# Mutational analysis of a minibinder designed against an Mrr domain-containing protein

The target was a bacterial type IV restriction endonuclease Mrr domain-containing protein.

Target sequence: MPWFDIIELLNRDPAVAHQIHARKWEEIIAGAYERAGFDEVTLTPRSGDLGRDVIAVKRGLGIVRVIDQVKAYGPGHLVTADDVRALLGVLQGDKASKGFLTTTSDFAPKLCDDILLKPFMPAQLELINGKALLARLRELAKKA

Starting binder sequence: QSFFSKEILYNWLYHLIESVKDDKEFVKELKDTIKELEKKGATAKELGKAMNRFIKKVKKIEQ

All structures and binding outcomes described here were computational predictions, and none was measured.

(1) In the S19A/I55V mutant, predicted recognition of the target was about equal to that of the reference (the best design so far, here the starting binder). In the binder's first helix, Ala19 lay against target Ile115, as serine had. In its third helix, the shorter Val55 kept target Leu116 but no longer reached Leu88, while binder Leu16 gained contact with that same Leu116. Neither mutation was retained.

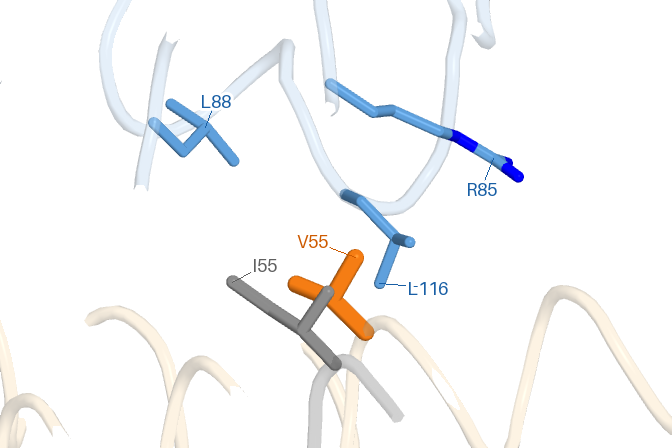
I55V beside target Arg85, Leu88 and Leu116, with the old side chain in gray, the new one in orange and target residues in blue. Each close-up shows one of several predicted models, with close polar atoms joined by dashes; the discussion ignores those that don't recur across predictions.

(2) In the Q1Y/A44G/E62D mutant, the modelled interaction was greatly weakened. No reliable binding mode emerged. In the reference, the binder's N-terminal Gln1 had rested on target Lys95 and, in the third helix, Ala44 had grazed target Gln92 and Glu62 had formed a salt bridge with target Arg85. Glycine may have destabilized the helix, or the shorter aspartate may have fallen short of the arginine.

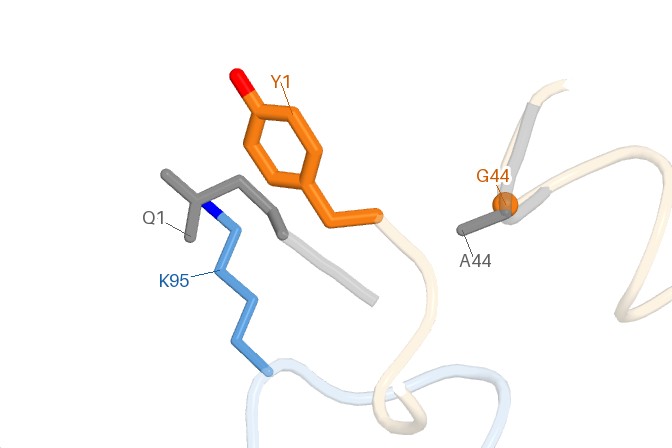
Q1Y and A44G, with target Lys95, after overlay of the mutant on the earlier design's pose.

(3) Binding was evaluated for I8A/H15Y/V58A, which was predicted to hurt it severely. The mutant could not be placed with confidence. Binder Ile8 and His15, in the first helix, had covered target Phe120 and Gln124, and target Pro119, respectively, while binder Val58 had met target Leu116. The alanines probably removed useful hydrophobic surface, although the tyrosine could also have contributed.

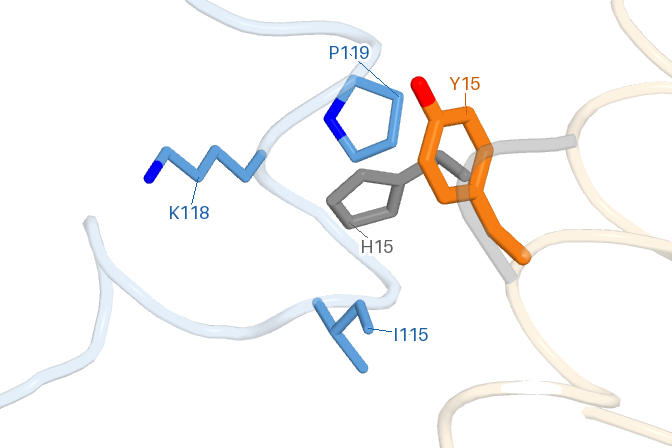
H15Y near target Ile115, Lys118 and Pro119.

(4) In the L13I/K59E mutant, predicted recognition matched that of the reference. Binder position 13 made no persistent target contact with either residue. In the third helix, Lys59 had only brushed target Asp82 and Arg85, whereas Glu59 formed a salt bridge with the arginine but lay near the like-charged aspartate. Attraction and repulsion may have cancelled, and the reference was kept.

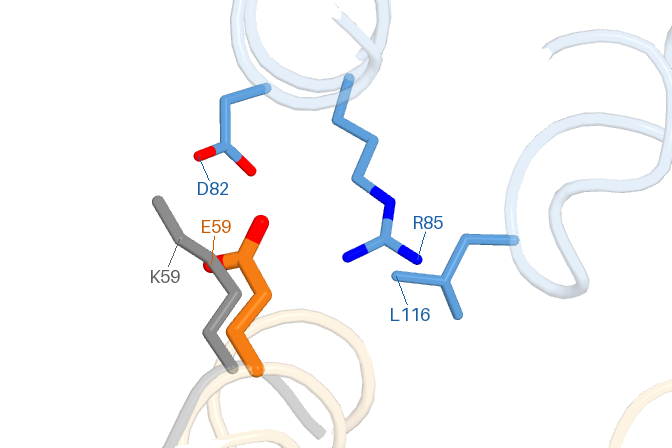
K59E with target Asp82, Arg85 and Leu116.

(5) In the Q1E/F3R/F4I mutant, the computed interaction was weakened. Its position on the target was uncertain. All the mutations fell in the binder's N-terminal loop, where Gln1 had met target Lys95, Phe3 had covered target Leu91, Ala96, Ser97, Lys98 and Gln124, and Phe4 had lain on target Gln92, Phe120 and Gln124. Removing both aromatic rings plausibly cost too much packing.

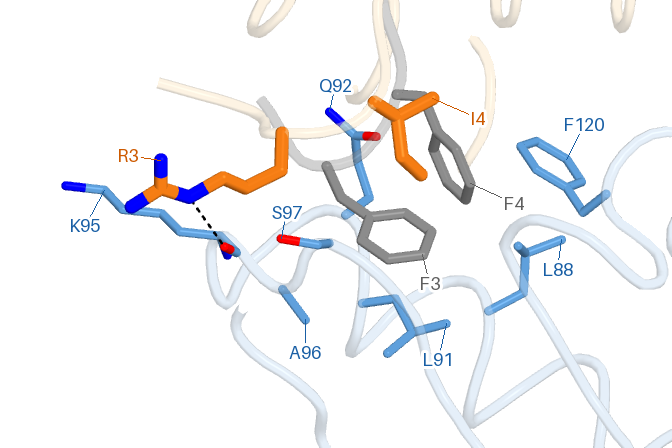
F3R and F4I among target Leu88, Leu91, Gln92, Lys95, Ala96, Ser97 and Phe120.

(6) Binding was evaluated for L16F/I55V, which hurt it greatly in the prediction. No dependable complex was obtained. Binder Leu16 had sat just at the edge of target Ile115 and Leu116. Because Val55 had been tolerated in mutant 1, suspicion fell on Phe16, whose ring may have crowded the interface or the binder's own core.

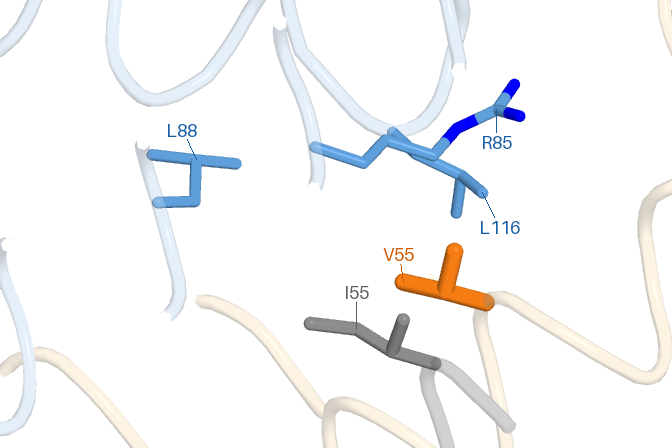
I55V next to target Arg85, Leu88 and Leu116.

(7) In the L16F/N52W/E62D mutant, predicted recognition was far poorer than in the reference. The binding mode was again unresolved. A bulky tryptophan replaced third-helix Asn52, which had only skimmed target Gln92. Both Phe16 and Asp62 had appeared in earlier unfavorable mutants, so the loss could not be assigned to any one mutation.

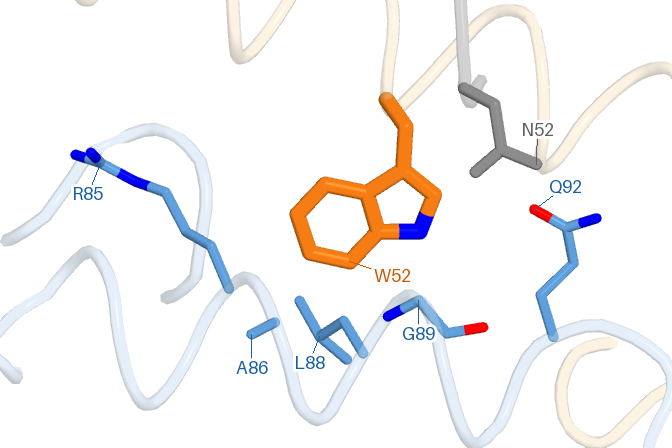
N52W with target Arg85, Ala86, Leu88, Gly89 and Gln92.

(8) In the I8L/V20F/A44S mutant, the modelled interaction was strengthened. Binder Leu8 kept the contacts of isoleucine with target Phe120 and Gln124, and Ser44 made no steady contact. Phe20, in the first helix, reached target Ile115, which valine had not. Binder His15 also met that isoleucine as Ser19 left it, and binder Phe4 and Met51 gained target Leu91 and Leu88, respectively. Broader hydrophobic coverage was a likely explanation, and this mutant became the reference.

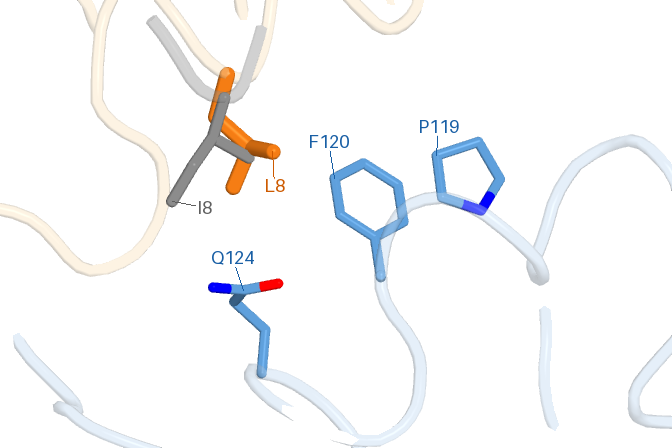
I8L beside target Pro119, Phe120 and Gln124.

(9) Binding was evaluated for F3N/S5T, which was predicted to help it. In the binder's N-terminal loop, Asn3 gave up the broad packing of phenylalanine but formed hydrogen bonds to the main chain of target Ala96 and Ser97. Binder Phe4 also paired its backbone with that alanine, while Thr5 only grazed target Gln92. This target loop appeared to reward backbone pairing more than aromatic cover. Both mutations were carried forward.

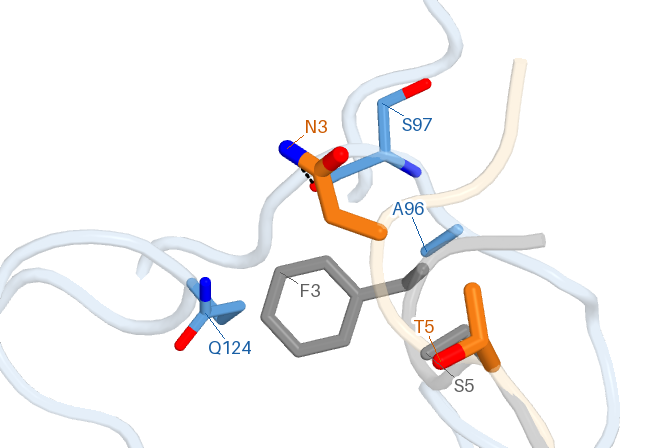
F3N and S5T, with target Ala96, Ser97 and Gln124, after overlay of the old binder on the new pose.

(10) In the E38K/A50V/K59E mutant, predicted recognition was level with that of the reference. Binder positions 38 (second helix) and 50 (third helix) had no lasting target contact before or after. Lys59 of the current reference formed a salt bridge with target Asp82, which Glu59 replaced with a like-charge approach. The contacts did not show why this was tolerated, and the reference was unchanged.

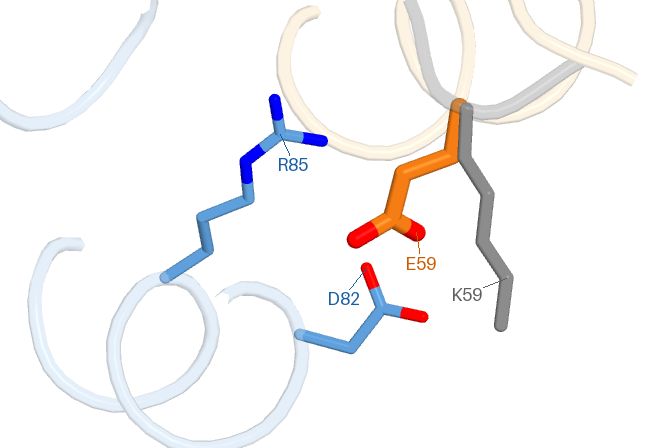
K59E near target Asp82 and Arg85.

(11) In the Q1Y/W12L/S44T mutant, the computed interaction was sharply weakened. The model did not settle on a binding mode. In the binder's first helix, Trp12 had covered target Leu116, Pro119 and Phe120 and hydrogen-bonded to the backbone of that leucine. Leu12 offered neither the broad ring nor its NH donor, a plausible cause. However, binder Gln1 and Ser44, which had contacted target Ser97 and Lys95, respectively, changed too.

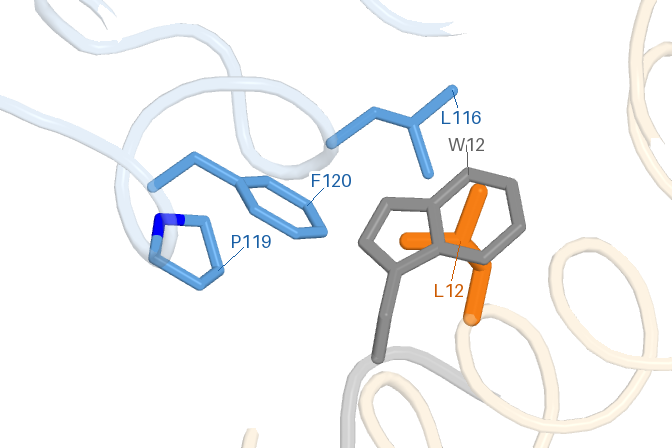
W12L against target Leu116, Pro119 and Phe120.

(12) Binding was evaluated for S2T/F4M/L9R, which was predicted to hurt it badly. No trustworthy placement was found. Binder Ser2 had hydrogen-bonded to the backbone of target Lys95 and Ala96, and Phe4 had nestled among target Leu91, Gln92, Ala96, Phe120 and Gln124. Flexible methionine may have filled this site poorly, and arginine in place of Leu9, which had grazed target Gln92, may have brought charge too near the hydrophobic surface.

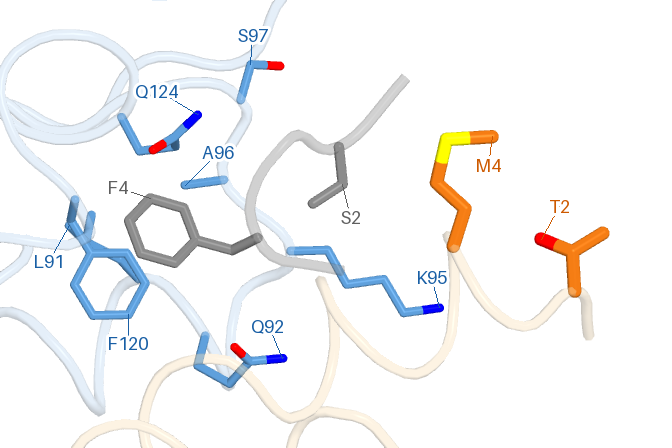
F4M and S2T overlaid on the earlier design's pose, with target Leu91, Gln92, Lys95, Ala96, Ser97, Phe120 and Gln124.

(13) In the N3K/F4I/I55D mutant, predicted recognition fell far below that of the reference. Its orientation was undetermined. The mutations removed the binder's Asn3 amide and Phe4 ring together, and put a carboxylate where Ile55 had lain against target Arg85, Leu88 and Leu116. Despite the nearby arginine, burying a charge against leucines was probably costly.

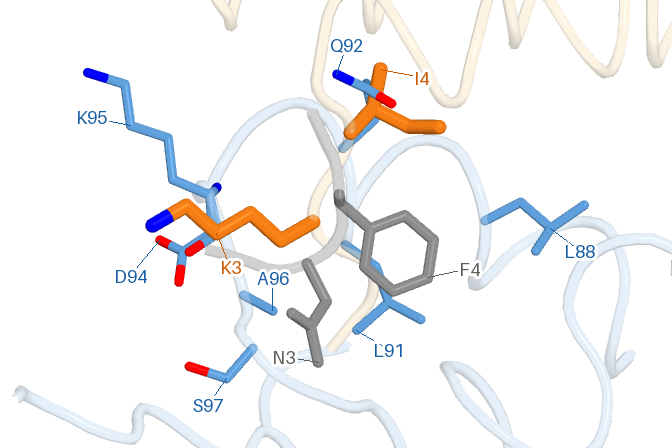
F4I and N3K overlaid on the earlier design's pose, with target Leu88, Leu91, Gln92, Asp94, Lys95, Ala96 and Ser97.

(14) In the N3F/H15Y/S44A mutant, the modelled interaction was greatly weakened. Binder Phe3 touched target Ser97 and Gln124 but lacked the hydrogen bonds of asparagine to target Ala96 and Ser97. Binder Tyr15 kept the histidine's contacts and added packing on target Ile115, while Ala44 kept target Lys95 and added Gly93. The lost hydrogen bonds offered the clearest explanation, consistent with mutant 9, although Tyr15 had also appeared in the unfavorable mutant 3.

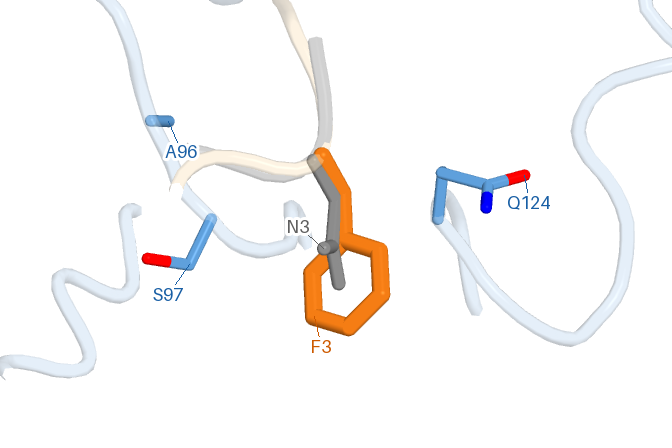
N3F beside target Ala96, Ser97 and Gln124.

(15) Binding was evaluated for F4L/K45D, which hurt it in the prediction. Binder Leu4 still touched target Gln92, Phe120 and Gln124, but lost target Leu91 and Ala96 and the backbone hydrogen bonds made by Phe4. Third-helix position 45 remained peripheral, though nearby Ser44 and Leu47 lost target contacts. Leucine was probably too small to hold the loop in place.

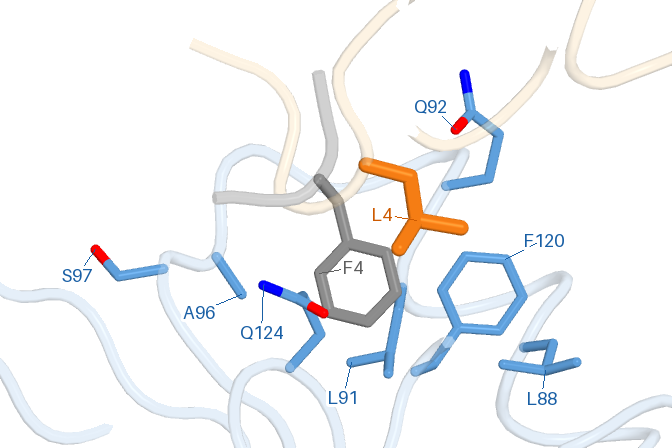
F4L among target Leu88, Leu91, Gln92, Ala96, Ser97, Phe120 and Gln124.

(16) In the E38K/K59E mutant, predicted recognition was much poorer than in the reference. Binder Lys38 stayed clear of the target. Glu59 exchanged the salt bridge to target Asp82 for one to Arg85, but pressed against the aspartate, and binder Phe4 lost its backbone pairing with target Ala96. Mutant 10 differed only by A50V, which made no steady target contact, so the contacts did not readily explain the gap between them.

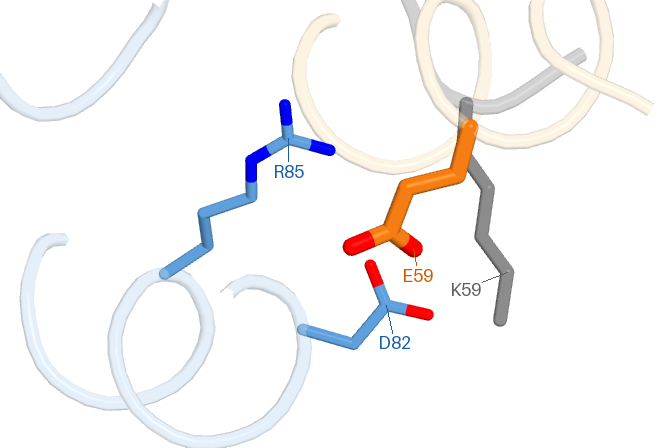
K59E alongside target Asp82 and Arg85.

(17) In the E18K/I55V/K59E mutant, the computed interaction was strengthened. Lys18, in the binder's first helix, made no steady contact. Val55 kept target Leu116 but released Arg85 and Leu88, and Glu59 switched its salt bridge from target Asp82 to that arginine while staying near the aspartate. Binder Asn3 gained hydrogen bonds with target Ala123 and Gln124, although Phe4 lost its pairing with target Ala96. The smaller valine may have helped Glu59 approach the arginine, but no mutation was tested alone. This mutant became the reference.

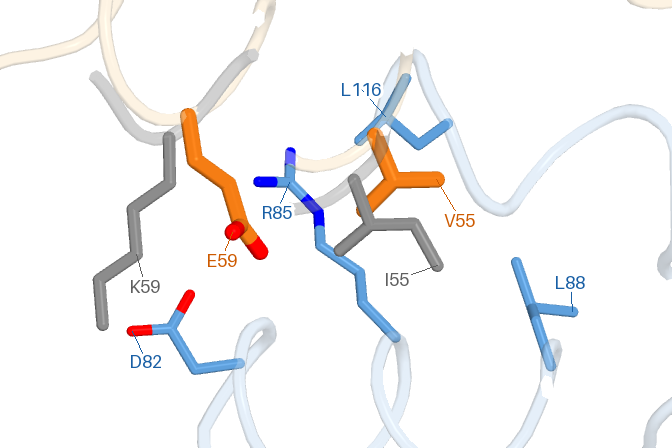
I55V and K59E with target Asp82, Arg85, Leu88 and Leu116.

Mutant 17 was the best design overall and was predicted to bind far better than the starting binder, in a confidently modelled complex. It carried F3N, S5T, I8L, E18K, V20F, A44S, I55V and K59E.

Final binder sequence: QSNFTKELLYNWLYHLIKSFKDDKEFVKELKDTIKELEKKGATSKELGKAMNRFVKKVEKIEQ

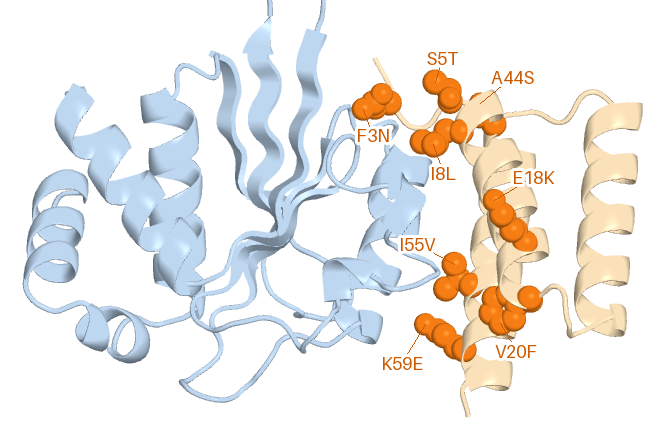
The final complex, with the target in pale blue, the binder in pale orange and side chains that differ from the start as orange spheres.

The predictions favored hydrophobic cover of target Leu88, Leu91, Ile115, Leu116, Pro119 and Phe120. Binder Phe4 and Trp12 appeared central, supported by aliphatic side chains at positions 8, 9, 55 and 58, by Met51, and by His15 and Phe20 near target Ile115. At the target's Lys95–Ser97 loop, they favored a small polar residue at binder position 3, with asparagine hydrogen-bonding to the main chain. Target Arg85 was met by binder Glu62 and Glu59, although the value of the latter depended on context, perhaps because of neighboring target Asp82.

The predictions disfavored mutants that replaced Phe4 or Trp12, shrank positions 8 and 58 to alanine, put aromatic residues at positions 1, 15 or 16, placed a charge at positions 3, 9 or 55, or shortened Glu62. Because these mutations always came with others, each remained a suspected liability rather than an isolated cause.